# Designing a minibinder against a flavodoxin family protein

The target is a flavodoxin family protein, and the sequence used here may represent just one domain of it. The binding site spans two helical stretches, with a loop and a strand between them in the sequence. The binder is a helical miniprotein of 63 residues.

Target sequence: MEILVINDSPRKGGNTEILLDTMIAGAQEAGATISKVELRSLDVSPCRACDACKSTGKCVQKDDMEDLLSKMKRCDVWILGTPVYWWGPTAQLKAFIDRWYGVSRDIFKNRKFALVIPLGSSNPKTAQHVLGMFEDISAYLGMKQIGTLLAPGVYERGEAKTRPDLLEEATKLGKLIAGQSTKGKRN

Starting binder: MPKYDELMMYRIAWAVARTGSAEAAAQYFKNQGEDISERTIRRYMDEVKKANPELLRRYGLID

Modelled complex:
């Protein structure tokens, strides 16, 4: 099994990356191959609503989205880690998602994915709109959310390292996701 | 032979936590293109309560 991990933290060493790296370690222990992507290091421009993709199925913008799409297609499962900024997704994550407009529906239908969402707030409802956004996208595209690590109460950079409960859950989810059968992809 | 898929236990507990009931969780899965019956969801929730009650506490379903 190959897993695409998209880290949408704008900060190196932040809580999102810590939880994702812990989940990755669990997935690797269970035999998964990992492709990790740092969204902050990619040039992915937002959709310009030009509709040029309607006739070709391909966006006209020449940026890092093309390589990212290759990984999205190749990998069996996606893990997306994102903080909550102003009750919503980050600008970078939303720009990436908006580019899905020019992508064939085939890569999304029945696509398994998981979310990792740290929040500084102790109130998990702060993530409600991010969670709702992914629920509506999933229903529209036919995607399957197979795991969720919601981590309230981690504010300081690196604070997730002091939360063994979150680290243990991240590890366990990583192992469970990696243990999934992939139809037609095993000998 | 395991009677319950552990990842499915996580998914079902999450769906119940987000929607508030086994009935609403069945619709949640149907919206994602999965036909998981309310009866299956209730059976899984009984197993989660027995095997991993900490998951239910983290999701706010008990206590």

All structures and binding effects described here are computed estimates, which only experiments could confirm.

In the starting model, the binder's helix 1 lays Leu7, Tyr10 and Trp14 against a largely nonpolar target surface that includes Leu131, Ile146, Leu150, Leu173 and Leu176. Binder helix 2 lies by target Glu135 and the loop containing Lys144 and Gln145. Each trial makes one substitution in the best design so far, called the incumbent, and is judged against it.

## Helix 2 and the target around Glu135

What does p.Tyr28Trp do in the binder's helix 2? It is computed to be strongly favorable and becomes the incumbent. Tyr28 only rests against target Glu135, whereas tryptophan keeps that contact, adds a hydrogen bond to Glu135 and reaches target Gln145. Nearby, binder Gln32 gains contact with target Ser138 and a backbone hydrogen bond to Lys144, although binder Leu7 loses touch with target Ile146. The indole probably suits this spot because it combines a broad packing face with an NH that can donate to a carboxylate.

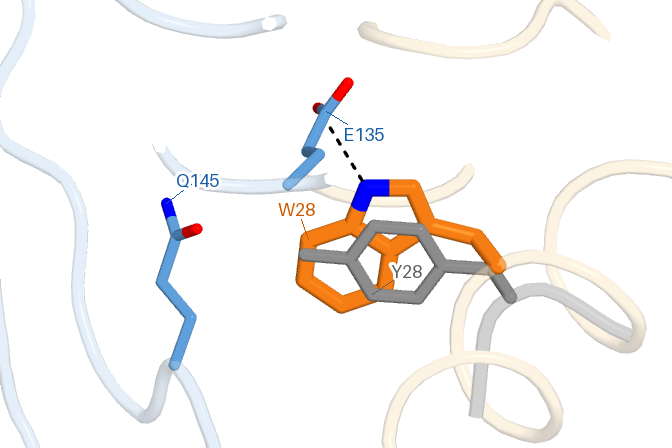
Close-up of p.Tyr28Trp with target Glu135 and Gln145, showing the old side chain in gray, the new one in orange and target residues in blue. Dashes in these pictures mark polar contacts in a single prediction; the text counts only contacts that most of the models share.

How does p.Gln32Trp fare, one turn along the same helix? The computed effect is strongly unfavorable, and the incumbent stays. Gln32 sits against target Ser138 and hydrogen bonds with the target loop at Lys144 and Gln145. With tryptophan, no reliable binding arrangement is predicted, so there are no new contacts to compare. A plausible inference is that a bulky ring cannot fit where the slender amide meets the target backbone.

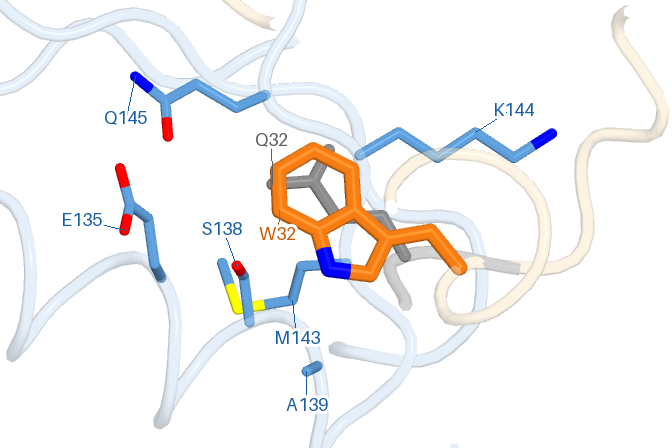
Close-up of p.Gln32Trp with target residues including Ser138, Lys144 and Gln145.

## Along helix 1

What follows from p.Leu7Phe, near the start of helix 1? This substitution is computed to be unfavorable and is dropped. Phenylalanine keeps leucine's contacts with target Leu176, Ile177 and Gln180 and adds Ile146. Elsewhere, binder Trp14 gains a hydrogen bond to target Thr148, but binder Arg11 loses its bond to the backbone of target Gln145. The larger ring may disturb its neighbor on the helix, at a cost that extra nonpolar contact does not repay.

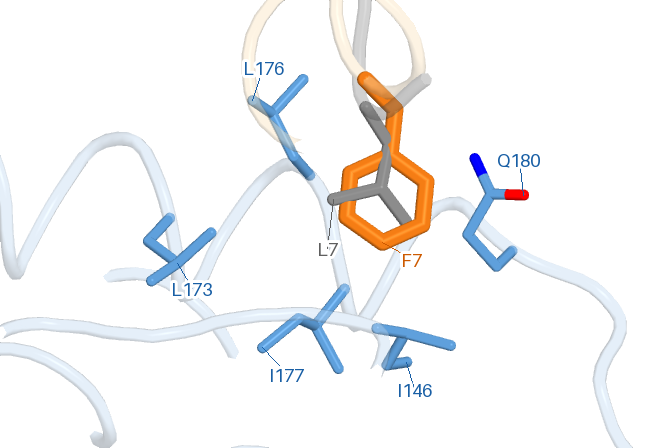
Close-up of p.Leu7Phe with target Ile146, Leu173, Leu176, Ile177 and Gln180.

And what of p.Glu6Trp, at the adjacent position? The computed outcome is unfavorable, so Glu6 remains. Glutamate forms a salt bridge with target Lys172 and leans on Leu176, and tryptophan retains only the Leu176 contact. Binder Tyr10 also trades its contact with target Lys172 for packing and a hydrogen bond at Glu169. The ring finds no new partner, and its bulk may unsettle this edge of the interface.

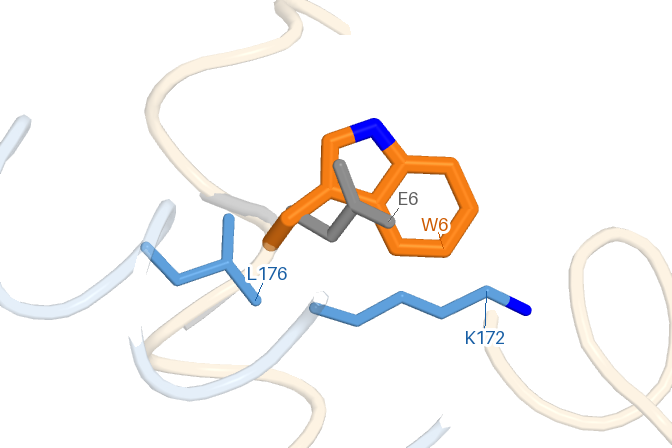
Close-up of p.Glu6Trp with target Lys172 and Leu176.

How does the design respond to p.Arg18Ile, farther along helix 1? It is computed to be strongly unfavorable and is set aside. In the incumbent, Arg18 hydrogen bonds to the backbone of target Gln128, lies against Leu131 and Glu135, and forms a salt bridge with Glu135. The isoleucine variant cannot be placed on the target with confidence. A short, uncharged side chain could make neither polar interaction, which suggests that this position needs arginine's reach and charged tip.

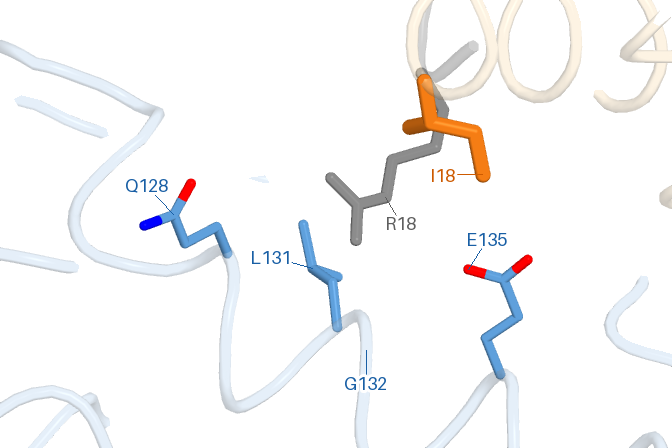
Close-up of p.Arg18Ile with target Gln128, Leu131, Gly132 and Glu135.

What happens with p.Arg11Tyr, in the middle of the helix? This trial comes out strongly unfavorable in the computation, leaving the incumbent in place. Arg11 runs along target Ile146 and donates a hydrogen bond to the backbone of Gln145. With tyrosine, the prediction settles on no dependable complex. A rigid ring may be unable to follow the flexible arginine's path to the target loop.

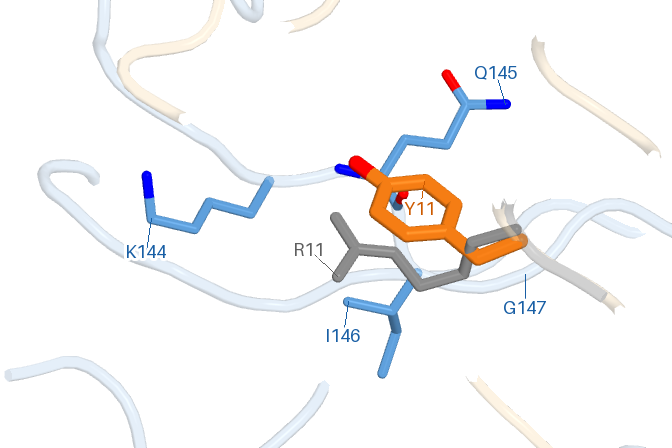
Close-up of p.Arg11Tyr, with the variant laid onto the earlier design's pose, beside target Lys144, Gln145, Ile146 and Gly147.

What does p.Glu6Asp do by shortening the acidic side chain? It is computed to be essentially neutral and is not adopted. Aspartate still touches target Leu176 but loses the salt bridge to Lys172. Meanwhile, binder Leu7 regains target Ile146, and binder Tyr10 hydrogen bonds to target Glu169. Both aspartate and tryptophan give up the salt bridge, so its loss alone is unlikely to explain the tryptophan result. Size or the retained negative charge may matter more.

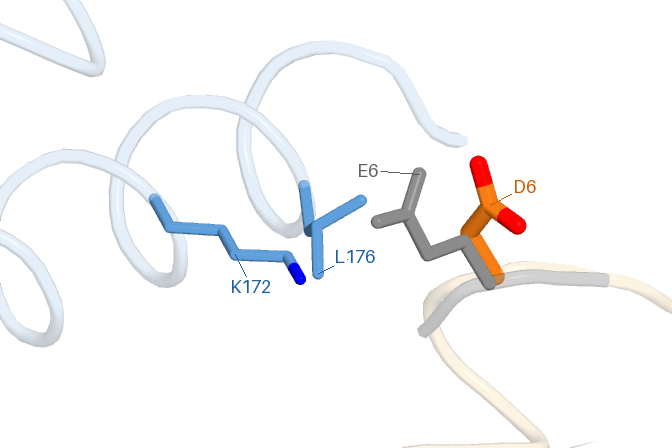
Close-up of p.Glu6Asp with target Lys172 and Leu176.

How does a small polar residue fare in p.Arg11Ser? The substitution is computed to be unfavorable, and Arg11 stays. Serine hydrogen bonds to the backbone of target Ile146, replacing arginine's bond to Gln145 and its packing along Ile146. Gains elsewhere, including a salt bridge from binder Glu34 to target Lys144, do not make up the difference. Serine seems able to engage the loop but too short to stand in fully for arginine.

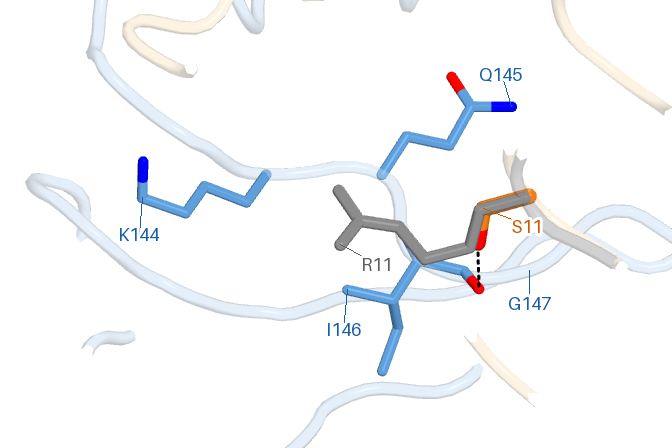
Close-up of p.Arg11Ser with target Lys144, Gln145, Ile146 and Gly147.

What comes of removing a hydroxyl with p.Tyr10Phe? The change is computed to be favorable, and this design takes over as the incumbent. Phenylalanine preserves tyrosine's packing against target Lys172, Leu173 and Leu176 and also touches Glu169. Binder Leu7 exchanges target Ile177 for Ile146, and the packing of binder Arg58 moves from target Glu169 to Leu166. The hydroxyl has no hydrogen bond to the target in the previous incumbent, so a wholly nonpolar ring may be easier to bury against these leucines.

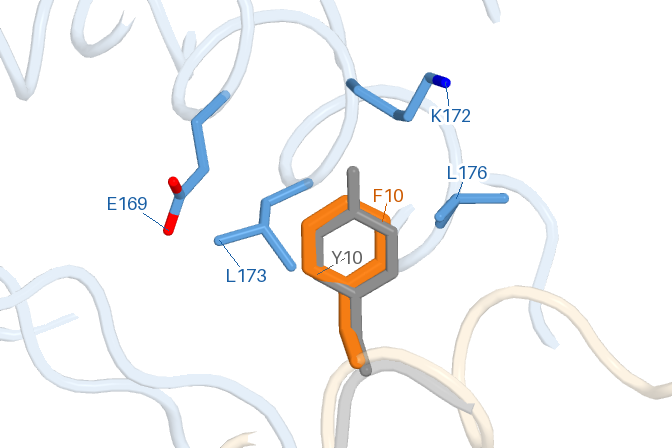
Close-up of p.Tyr10Phe with target Glu169, Lys172, Leu173 and Leu176.

## Helix 3, the adjoining loop and helix 1

What is the effect of p.Ala51Glu in helix 3? It is computed to be about neutral, and the incumbent is unchanged. Neither alanine nor glutamate makes lasting contact with the target, and the only difference is that binder Leu7 touches target Ile177 again. The added charge apparently has no partner across the interface.

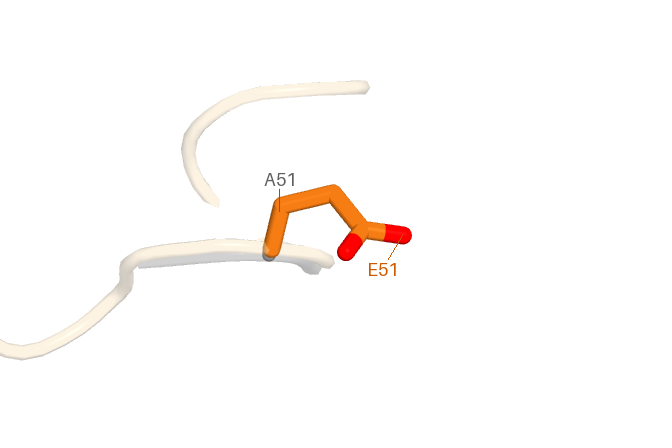
Close-up of p.Ala51Glu, with no target residue near enough to be drawn.

Back on helix 1, how does p.Phe10Asn compare? Its computed effect is unfavorable, so phenylalanine is kept. Where the ring lies against target Glu169, Lys172, Leu173 and Leu176, asparagine merely grazes Glu169 and Leu173. Taken with the tyrosine comparison, this suggests that position 10 needs a large nonpolar surface to cover the target helix.

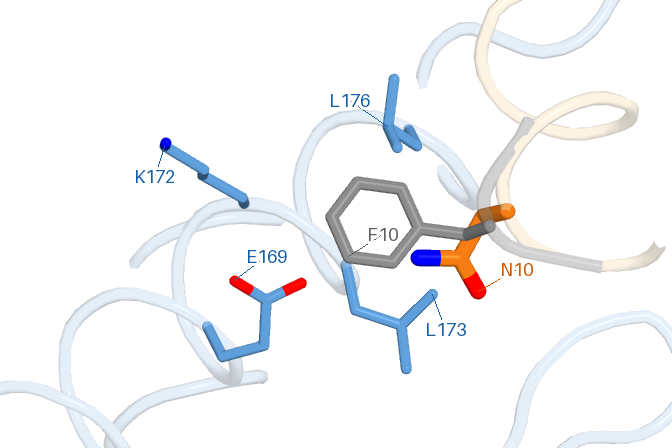
Close-up of p.Phe10Asn with target Glu169, Lys172, Leu173 and Leu176.

What does p.Asn52Tyr do in the loop after helix 3? This trial is computed to be favorable and supplies a new incumbent. Asparagine has no persistent target contact, while tyrosine both packs against target Lys172 and hydrogen bonds to it. Binder Trp14 also gains a hydrogen bond to target Thr148, and binder Leu7 recovers target Ile177. Tyrosine probably extends the interface by offering a ring for lysine's carbon chain and a hydroxyl for its amino group.

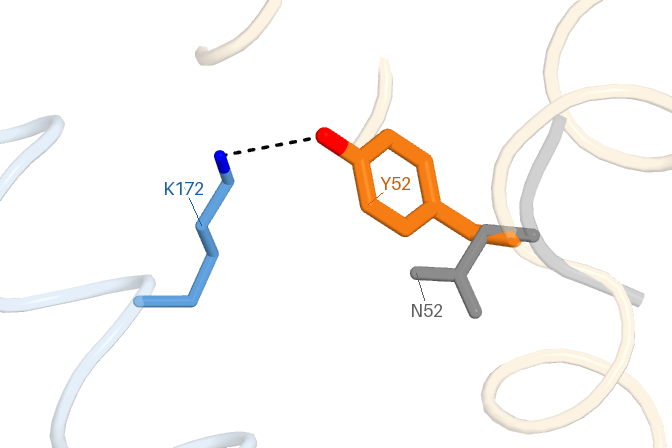
Close-up of p.Asn52Tyr with target Lys172.

What results from p.Trp14Gly on helix 1? It is computed to be strongly unfavorable and is discarded. Trp14 covers target Leu131, Thr148 and Leu150 and hydrogen bonds to Thr148, but glycine holds no steady contact at all. Binder Gln32 and Leu55 also lose their packing on target Ser138 and Glu169, respectively. Removing the indole likely leaves a central gap, and glycine may weaken the helix as well.

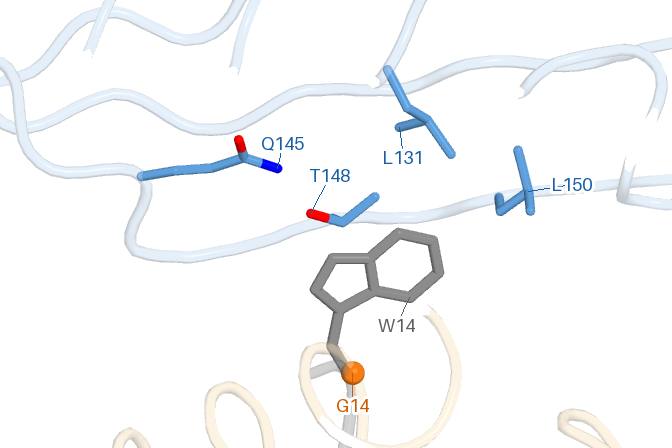
Close-up of p.Trp14Gly with target Leu131, Gln145, Thr148 and Leu150.

What about exchanging one basic residue for another with p.Arg11Lys? The computed result is strongly unfavorable, and the incumbent stands. Lysine still lies along target Ile146 but lacks the hydrogen bond to the Gln145 backbone. Binder Glu6 and Phe10 lose their interactions with target Lys172, while binder Arg58 gains a salt bridge to target Asp165. Positive charge alone appears insufficient, and the geometry of arginine's guanidinium group may be what counts. The contacts do not clearly explain why lysine fares worse than serine did.

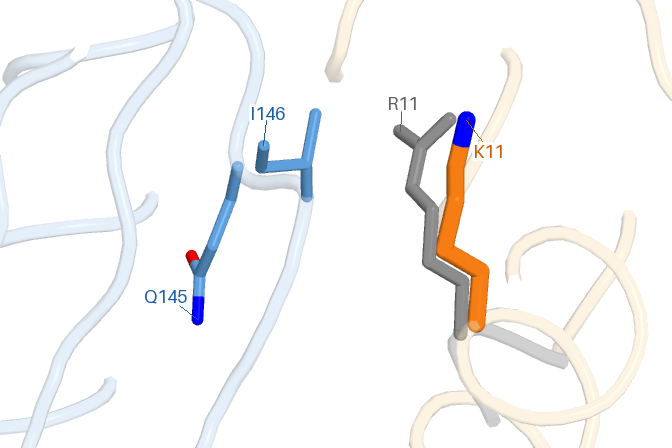
Close-up of p.Arg11Lys with target Gln145 and Ile146.

How does p.Tyr52Ile play out in the binder loop? It is computed to be strongly unfavorable, so Tyr52 is retained. Tyrosine packs and hydrogen bonds with target Lys172, whereas the isoleucine variant yields no trustworthy bound model. Losing those contacts cannot be the whole explanation, because the earlier asparagine lacks them too. Isoleucine's branching near the backbone may strain the loop, though this remains a conjecture.

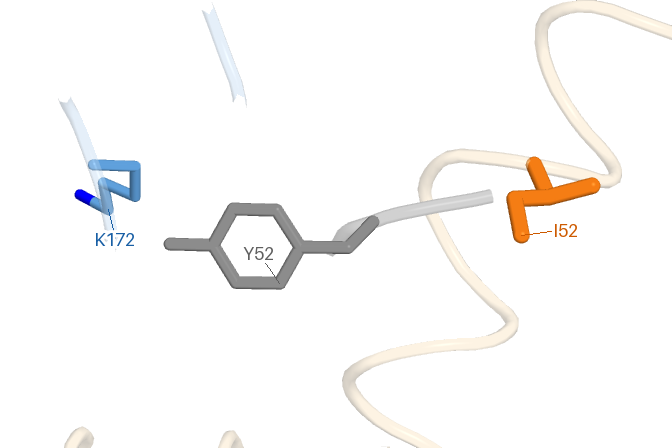
Close-up of p.Tyr52Ile, with the variant laid onto the earlier design's pose, beside target Lys172.

## The whole interface

The best design overall carries p.Tyr28Trp, p.Tyr10Phe and p.Asn52Tyr. It is computed to be far more favorable than the starting binder, and its interface is predicted with confidence.

Final binder: MPKYDELMMFRIAWAVARTGSAEAAAQWFKNQGEDISERTIRRYMDEVKKAYPELLRRYGLID

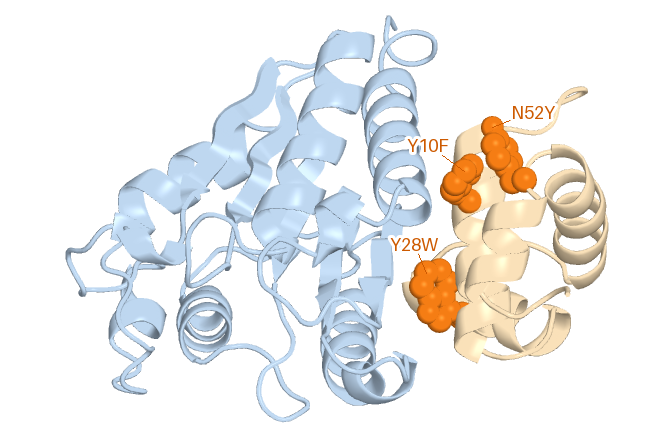
The whole final complex, with the target in pale blue, the binder in pale orange and the side chains that differ from the start as orange spheres.

Against this target, the predictions favor a nonpolar core supplied by binder helix 1. Leu7 lies against target Leu176 and Ile177, Phe10 covers Leu173 and Leu176, and Trp14 spans Leu131, Thr148 and Leu150. Around that core, they favor precisely placed polar groups: binder Arg11 and Gln32 at the backbone of the target loop near Gln145, and binder Arg18 at target Glu135. Aromatic residues that can also hydrogen bond do well where they meet a charged target side chain, as binder Trp28 does at Glu135 and binder Tyr52 at Lys172.

Binder position 6 tolerates either acidic residue, and position 51 accepts alanine or glutamate. The predictions argue against bulky rings at binder positions 6, 7, 11 and 32, small residues at 10 and 14, isoleucine at 18 or 52, and serine or even lysine in place of Arg11.